The target is a methyltransferase domain-containing protein from a Rhodobacterales bacterium: MKNQELAFTSNEGDNWFIRNKSKIKENSAEISLLCNWLMPYQNQISTILEIGSGPGNKLAQICWQLNAMGWGVEPSKKAVDFANKNYNKNCKFTVATADNLSFLNVTFDLVHFGFCLYLVSRNKINTVIKQADKLVKPGKFLSIIDFDPRTSFENDYVHFEGLKSYKNNYYKMFCDLGNYSLINKFSFSEKSFCFSKKEDDRICLTLLYKEN

The starting binder is a nanobody, numbered sequentially along its chain: EVQLVESGGGLVQAGDSLRLSCTASGRISSDYAMAWFRQAPGKEREFVSVIVGSRGATDYADSVRGRFSISADSAKNTVYLQMNSLKPEDTAVYYCAVLDDWDIIGIYERDHYAHWGQGTQVTVSS

Here is the predicted structure of the unmutated complex.
Amino acid sequence: MKNQELAFTSNEGDNWFIRNKSKIKENSAEISLLCNWLMPYQNQISTILEIGSGPGNKLAQICWQLNAMGWGVEPSKKAVDFANKNYNKNCKFTVATADNLSFLNVTFDLVHFGFCLYLVSRNKINTVIKQADKLVKPGKFLSIIDFDPRTSFENDYVHFEGLKSYKNNYYKMFCDLGNYSLINKFSFSEKSFCFSKKEDDRICLTLLYKEN
Amino acid sequence: EVQLVESGGGLVQAGDSLRLSCTASGRISSDYAMAWFRQAPGKEREFVSVIVGSRGATDYADSVRGRFSISADSAKNTVYLQMNSLKPEDTAVYYCAVLDDWDIIGIYERDHYAHWGQGTQVTVSS
């Protein structure tokens, strides 16, 4: 089975960026919701990491609304170049995959997974979870946007032969570490921003607190 | 060549407020961080506060959070540190520093800053 992280750094990351460049939004509703959830804690949130930052627009929105400094990591060189050109005021972006973040020698007040966990190779998912946990300051926050299935399952990834998508409730993997508490979960469809009766349409935004 | 001039230090009593200023001359990129560090007698220079870029995102050391406030006037190339509820342990020489092309690791580390002011003494008596 192919290393999915390598596929994204060498090819599919850039292809995803090219396909989606015209759809980049400066104000995403789910990011506004996340910022509303975090507003009571704004004075505690100075530094933010986004894992899977894409073209950088969502990290830029978070940092603008919370007046924070952001670092985004993204496997696509083209997306990173775009992000550093367009969103460089309070944010910086680096080419990296979620499984290889040891170069980050700091911890963050918020770590946000930007809809990327479903594409992580299954032999690397536990490494990704443990690594992200180390990057969250005790007493601070983790957030995830990803699919919201009832049970875990995998599909073939439509855009790259041999890759898989792995739908799961990834926030539970952090809760299973024993040091996270779920603060908020909002299940919605991308089209309506409301809960969907159709399971395949469900996305969730979750906010977690890392216990001291 | 960037030069930094601090002012506003002095002797105050515990509970008082003081405002430090740091004016930069010379060329600074728009992608800068300006920071305050302090050095108490017998201690190493430690991070106090930082402000980054034109949007003015800030961070603080835990020992001063809630009491100190950093701000900038970009038209004057000046950064301010408002210090409220001062304590004797805030006694130190306060240094202004500038980092071009900041990143989140570098903004907290004194060794990453290339340009420093001469320092201004703050003394807080009990």
């Amino acid at each position: 089975m192919k290393n999915q992280e390598l596929a994204f750094t060498s090819n599919e990351g850039d292809n995803w960026f090219i396909r989606n460049k015209s759809k980049i939004k400066e104000n995403s509703a789910e990011i506004s919701l996340l910022c509303n959830w975090l507003m009571p804690y704004q004075n505690q949130i100075s530094t933010i990491l986004e894992i899977g930052s894409g073209p950088g627009n969502k990290l830029a929105q978070i940092c603008w609304q919370l007046n924070a400094m952001g670092w985004g990591v993204e496997p696509s060189k083209k997306a990173v170049d775009f992000a550093n050109k367009n969103y460089n005021k309070n944010c910086k972006f680096t080419v990296a995959t979620a499984d290889n973040l040891s170069f980050l020698n700091v911890t963050f007040d918020l770590v946000h997974f930007g809809f990327c966990l479903y594409l992580v190779s299954r032999n690397k998912i536990n490494t990704v979870i443990k690594q992200a946990d180390k990057l969250v300051k005790p007493g601070k926050f983790l957030s995830i946007i990803d699919f919201d299935p009832r049970t875990s399952f995998e599909n073939d990834y439509v855009h790259f032969e041999g890759l898989k998508s792995y739908k799961n409730n990834y926030y539970k993997m952090f809760c299973d570490l024993g040091n996270y508490s779920l603060i908020n979960k909002f299940s919605f469809s991308e089209k309506s921003f409301c809960f969907s009766k159709k399971e395949d349409d469900r996305i969730c935004l979750t906010l977690l607190y890392k216990e001291n | 060549e960037v030069q930094l001039v601090e002012s506003g230090g002095g002797l105050v009593q515990a509970g008082d407020s003081l405002r430090l200023s740091c004016t930069a001359s010379g060329r600074i990129s728009s992608d800068y961080a300006m920071a305050w560090f302090r050095q108490a007698p017998g201690k190493e220079r430690e991070f106090v506060s930082v402000i980054v870029g034109s949007r003015g995102a800030t961070d603080y050391a835990d020992s001063v959070r809630g009491r100190f406030s950093i701000s900038a006037d970009s038209a004057k190339n000046t950064v301010y540190l408002q210090m409220n509820s001062l304590k004797p342990e805030d006694t130190a020489v306060y240094y202004c520093a500038v980092l071009d092309d900041w990143d989140i690791i570098g903004i907290y580390e004194r060794d990453h800053y290339a340009h420093w002011g001469q320092g201004t003494q703050v003394t807080v008596s009990s």

Every structure and binding outcome here is a computed prediction, and nothing has been measured.

## Positions 30, 56 and 105

We begin with aspartate in place of both Ser30 and Gly56 of the binder, and valine in place of Ile105. Ser30 has no steady contact, Gly56 grazes the target's Asn67, and Ile105 rests against its Trp71 and Val106. What does this do to predicted affinity?

It lowers it, so the starting design remains the parent sequence. Neither aspartate finds a steady partner, and Val105 keeps Trp71 but loses Val106. Reduced hydrophobic contact may contribute.

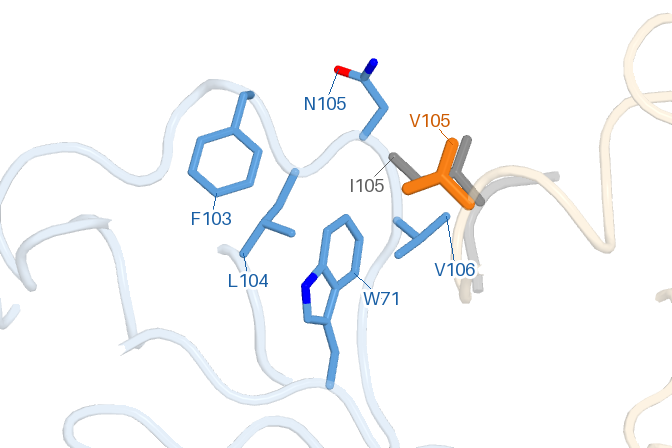
Valine (orange) in place of Ile105 (gray), with target Trp71 and Val106 among the blue residues. The close-ups each come from a single predicted structure, whose polar contacts are dashed; the text follows the consensus of the predictions, so the two can differ.

## Positions 56 and 104

Now take glutamate in place of Gly56, beside target Asn67, and valine in place of Ile104, which nestles among target Thr47, Met69, Gly70, Trp71 and Phe108. May I ask whether this reduces the predicted hold?

Yes, greatly, and no reliable binding arrangement emerges. Valine may underfill that patch, or position 56 may resist an acidic side chain.

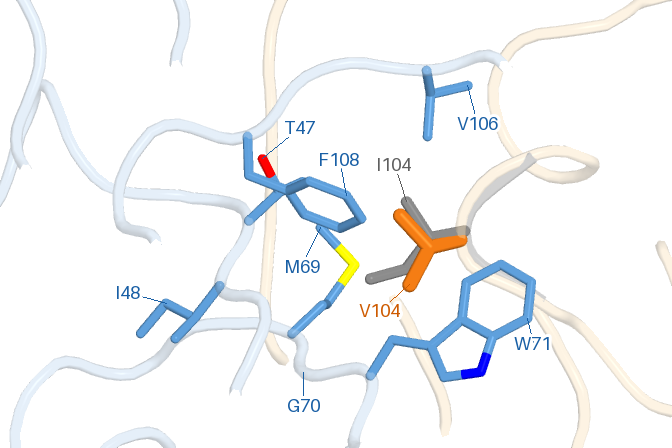
Valine in place of Ile104, among target Thr47, Met69, Trp71 and Phe108.

## Positions 55 and 105

Consider serine in place of Arg55 and tyrosine in place of Ile105. Arg55 lies against target Trp64 and hydrogen-bonds to its backbone, while Ile105 covers target Trp71 and Val106. Does this variant hold on more tightly in the model?

Seemingly not; its predicted grip loosens. Ser55 meets target Asn90 instead, and Tyr105 only brushes target Asn105 and Val106. Losing both tryptophan contacts probably outweighs a new hydrogen bond from binder Ser54 to target Lys89.

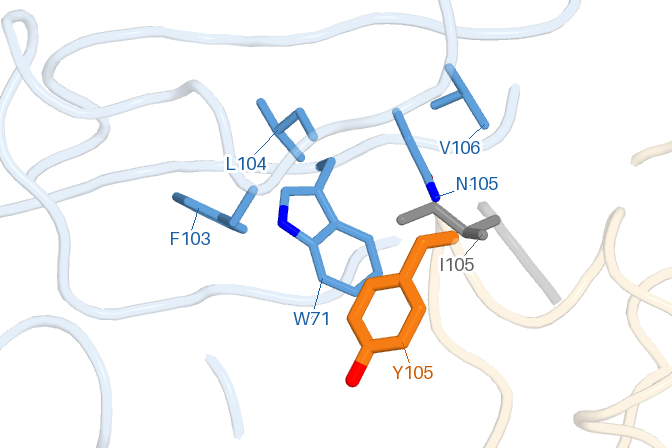
Tyrosine in place of Ile105, near target Trp71, Asn105 and Val106.

## Positions 52 and 59

Val52 touches target Met69, and Asp59 hydrogen-bonds to target Ser46. What does asparagine in place of each do to computed affinity?

It lowers it sharply, leaving no dependable placement. A polar amide may suit methionine poorly, and removing the charge at 59 may weaken the hydrogen bond.

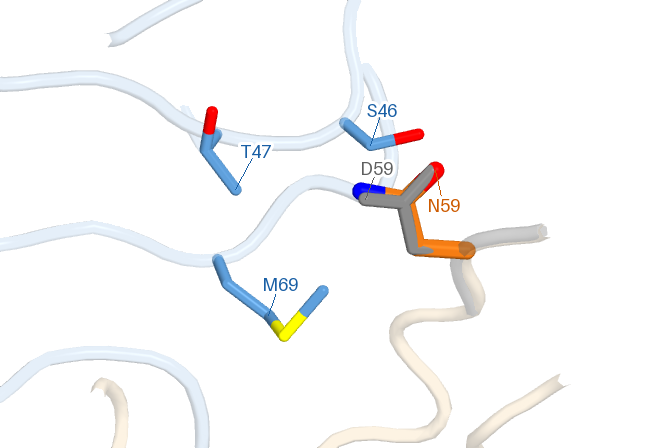
Asparagine in place of Asp59, overlaid on the parent pose near target Ser46.

## Positions 31, 52 and 57

Try glutamine in place of both Asp31 and Ala57, with tryptophan in place of Val52. Asp31 forms a salt bridge with target Lys92, Ala57 meets target Ala68, and Val52 meets target Met69. Would you expect a weaker hold?

The predicted hold is far weaker, and the binder cannot be placed with confidence. Crowding at 52 and 57 is plausible, as is a cost from removing the salt bridge.

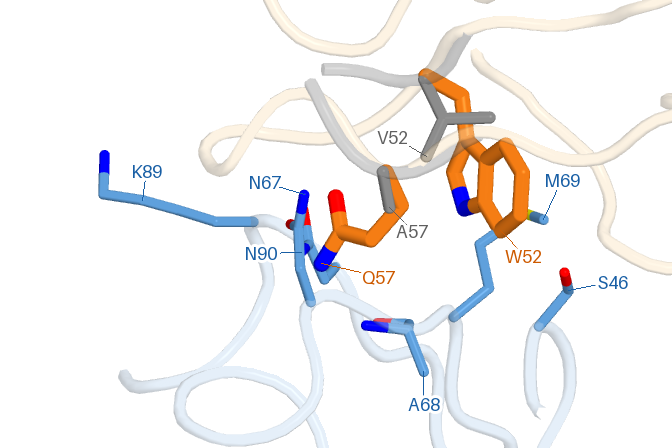
Glutamine in place of Ala57 and tryptophan in place of Val52, overlaid on the parent pose near target Ala68 and Met69.

## Positions 30 and 58

Next comes aspartate in place of Ser30, which lacks a steady partner, and alanine in place of Thr58, whose backbone hydrogen-bonds to target Ser46. Is the modelled grip tighter?

Seemingly yes, and this variant becomes the parent sequence. Ala58 keeps the bond, which needs no particular side chain, and Asp30 has no steady contact. These contacts do not explain the gain.

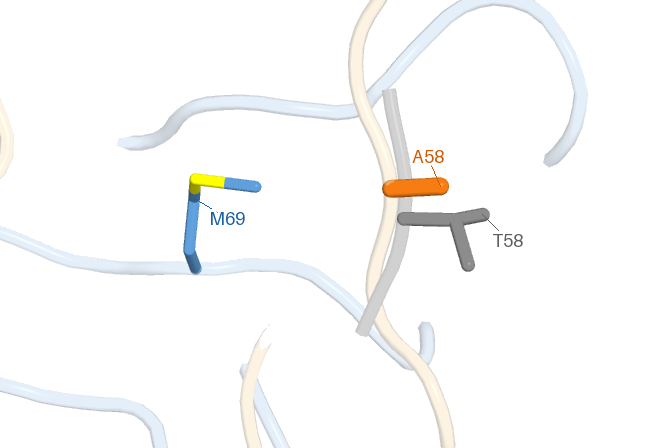
Alanine in place of Thr58, with target Met69.

## Positions 103 and 105

Suppose we have leucine in place of Asp103 and serine in place of Ile105. Both old residues touch target Trp71, and Ile105 here also reaches target Leu104 and Val106. What happens to predicted affinity?

It rises, and both substitutions carry forward. Leu103 lies against target Trp71 and Lys92, while Ser105 keeps only Trp71. Binder Ile104 regains target Thr47, and binder Arg65 no longer sits near the like-charged target Lys137. Leucine probably suits the aromatic ring better than aspartate, though its effect is not isolated.

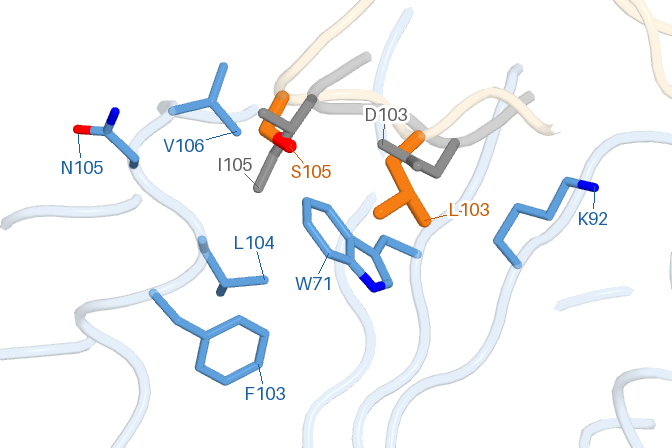
Leucine in place of Asp103 and serine in place of Ile105, near target Trp71 and Lys92.

## Positions 54, 109 and 114

Here we have proline in place of Ser54, which skims target Lys89, and aspartate in place of both Glu109 and Ala114, neither in steady contact. Do you suppose the predicted hold is reduced?

No, it becomes firmer, and all three join the parent sequence. Pro54 settles against Lys89, binder Arg55 and Ala57 engage target Asn67, and the aspartates find no steady partners. Proline may stiffen the loop in a useful shape.

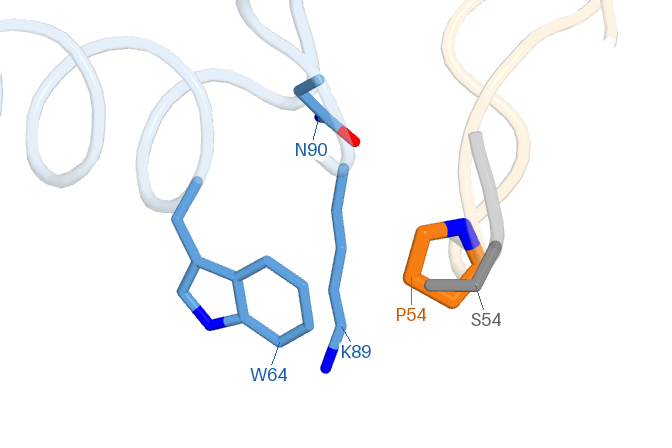
Proline in place of Ser54, near target Trp64, Lys89 and Asn90.

## Positions 54, 57 and 59

Take lysine in place of Pro54, valine in place of Ala57 and tyrosine in place of Asp59. On the target, Pro54 touches Lys89, Ala57 touches Asn67 and Ala68, and Asp59 bonds to Ser46. Is tighter binding predicted?

Seemingly not; the computed grip loosens greatly, with no trustworthy pose. Lysine may repel Lys89, and the other two may be too bulky.

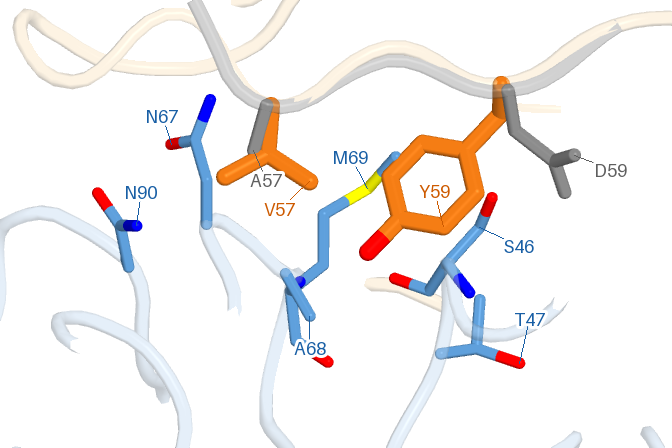
Tyrosine in place of Asp59 and valine in place of Ala57, overlaid on the parent pose near target Ser46 and Ala68.

## Positions 103 and 105 again

Leu103 and Ser105 share target Trp71, with Leu103 also on target Lys92. What do methionine in place of Leu103 and arginine in place of Ser105 do to modelled affinity?

They lower it steeply, and the binding arrangement becomes uncertain. Long, charged arginine may fit badly here, or flexible methionine may pack less snugly.

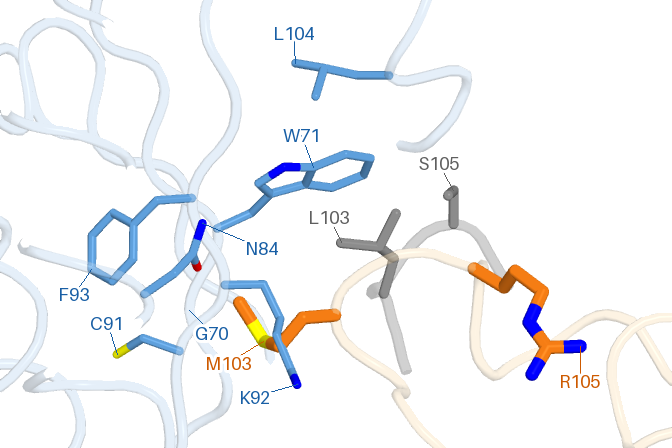
Methionine in place of Leu103 and arginine in place of Ser105, overlaid on the parent pose near target Trp71 and Lys92.

## Positions 53 and 107

Now picture asparagine in place of Gly53, which grazes target Lys89 and Asn90, and tyrosine in place of Ile107, which leans on target Met69. Might I ask whether the predicted hold weakens?

Yes, severely, with no convincing placement. The loop may need glycine's backbone freedom, or tyrosine may crowd Met69.

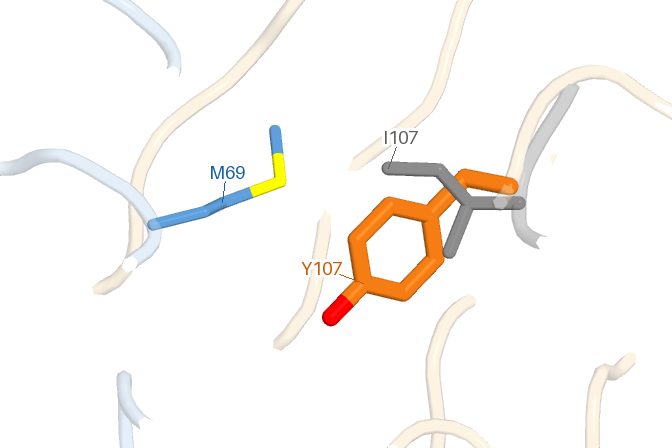
Tyrosine in place of Ile107, overlaid on the parent pose beside target Met69.

## Positions 31 and 105

Consider threonine in place of Asp31, the salt-bridge partner of target Lys92, and asparagine in place of Ser105, which touches target Trp71. Does the modelled binder cling more tightly?

Seemingly yes, and both substitutions are kept. Thr31 meets target Asn88 and Lys89, while binder Asn105 touches target Trp71 and Val106 and hydrogen-bonds to the backbone of target Leu104. Binder Asp30 now forms a salt bridge with Lys89. Together these probably more than repay the lost bridge.

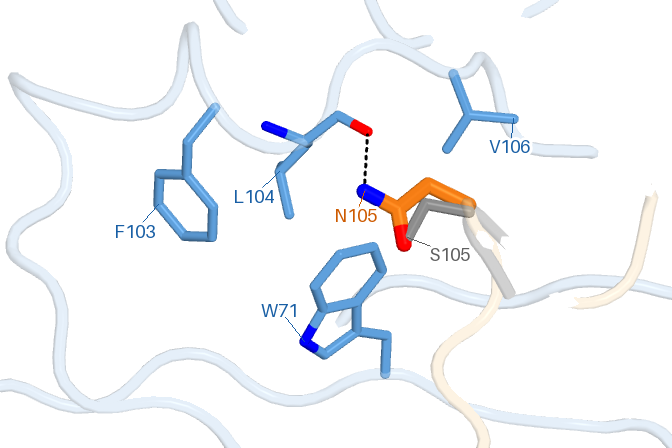
Asparagine in place of Ser105, near target Trp71, Leu104 and Val106.

## Positions 30 and 54

Asp30 pairs with target Lys89, and Pro54 now rests on both that lysine and target Trp64. What do glutamine in place of Asp30 and phenylalanine in place of Pro54 do to predicted affinity?

They lower it greatly, and the binder shifts. Gln30 has no steady contact, Phe54 merely skims target Lys89 and Asn90, and binder Asp59 loses its bond to target Ser46. Lost charge and lost loop rigidity may both matter.

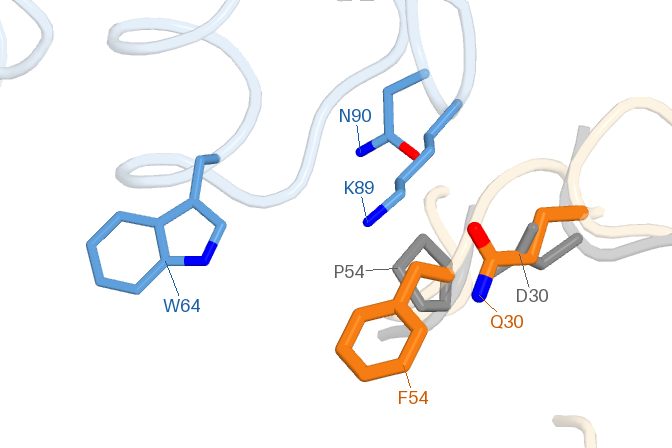
Phenylalanine in place of Pro54 and glutamine in place of Asp30, near target Trp64 and Lys89.

## Positions 52 and 103

Try aspartate in place of Val52, against target Met69, and phenylalanine in place of Leu103, against target Trp71 and Lys92. Would you say the computed hold is reduced?

Yes, by a wide margin. Asp52 scarcely reaches Met69, binder Phe103 keeps only Trp71, and binder Pro54 loses its packing. A new salt bridge from binder Asp101 to Lys92 does not compensate. As with asparagine earlier, a polar group at 52 probably suits methionine poorly.

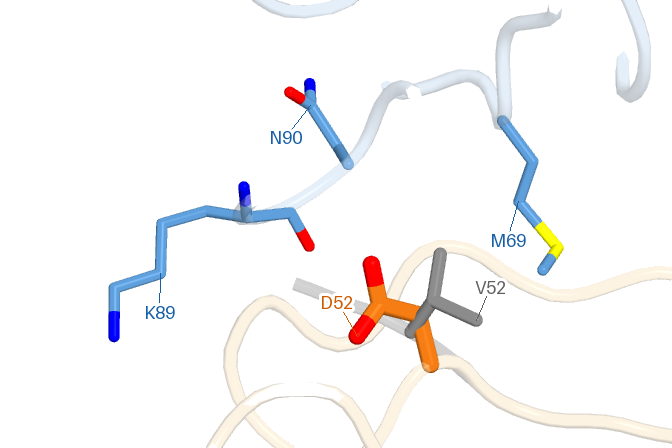
Aspartate in place of Val52, near target Met69, Lys89 and Asn90.

## Positions 53 and 55

Take leucine in place of Gly53, beside target Lys89 and Asn90, and lysine in place of Arg55, which hydrogen-bonds with target Trp64 and Asn67. Is this variant predicted to hold more tightly?

Seemingly not; its modelled grip is far looser. Lys55 still reaches Trp64 and Asn67, but Leu53 only brushes Lys89, the binder shifts, and its Asp30 salt bridge disappears. Both variants replacing Gly53 fare badly, suggesting that a side chain there distorts the loop, although neither tests it alone.

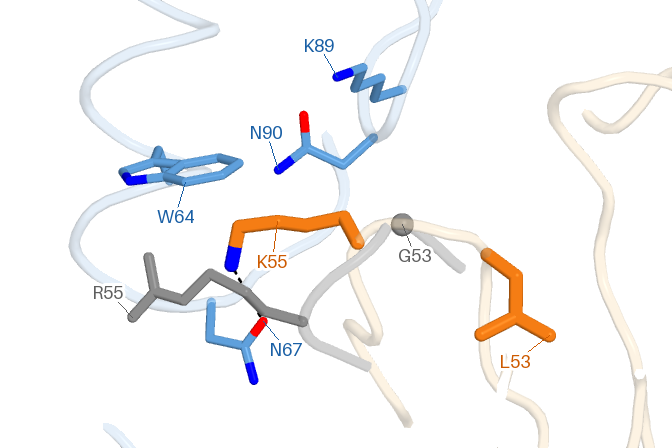
Lysine in place of Arg55 and leucine in place of Gly53, near target Trp64, Asn67 and Lys89.

## What this target wants

The best design, predicted to bind far better than the start, carries Asp30, Thr31, Pro54, Ala58, Leu103, Asn105, Asp109 and Asp114: EVQLVESGGGLVQAGDSLRLSCTASGRISDTYAMAWFRQAPGKEREFVSVIVGPRGAADYADSVRGRFSISADSAKNTVYLQMNSLKPEDTAVYYCAVLDDWLINGIYDRDHYDHWGQGTQVTVSS

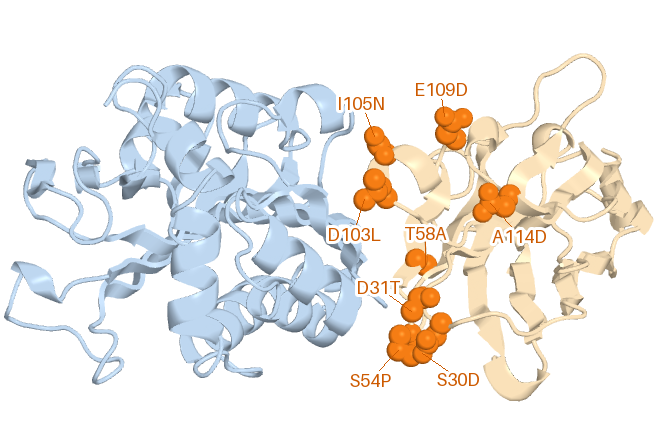
The final complex, with the target pale blue, the binder pale orange and the substituted side chains as orange spheres.

The predictions favor a hydrophobic centre, with binder Val52, Trp102, Leu103, Ile104 and Ile107 covering the target strands around Met69 and Trp71. Around it they favor well-placed polar partners: Asp30 for target Lys89, Arg55 for target Trp64 and Asn67, Asp59 for target Ser46, and Asn105 for the backbone of target Leu104. They also favor compact residues in the binder's second loop, at Gly53, Pro54, Gly56 and Ala57.

They argue against polar or bulky groups at binder position 52, added bulk at 53, 54, 57, 59 or 107, a shorter side chain at 104, and very large ones at 105. Because the substitutions always come in groups, each preference remains an inference.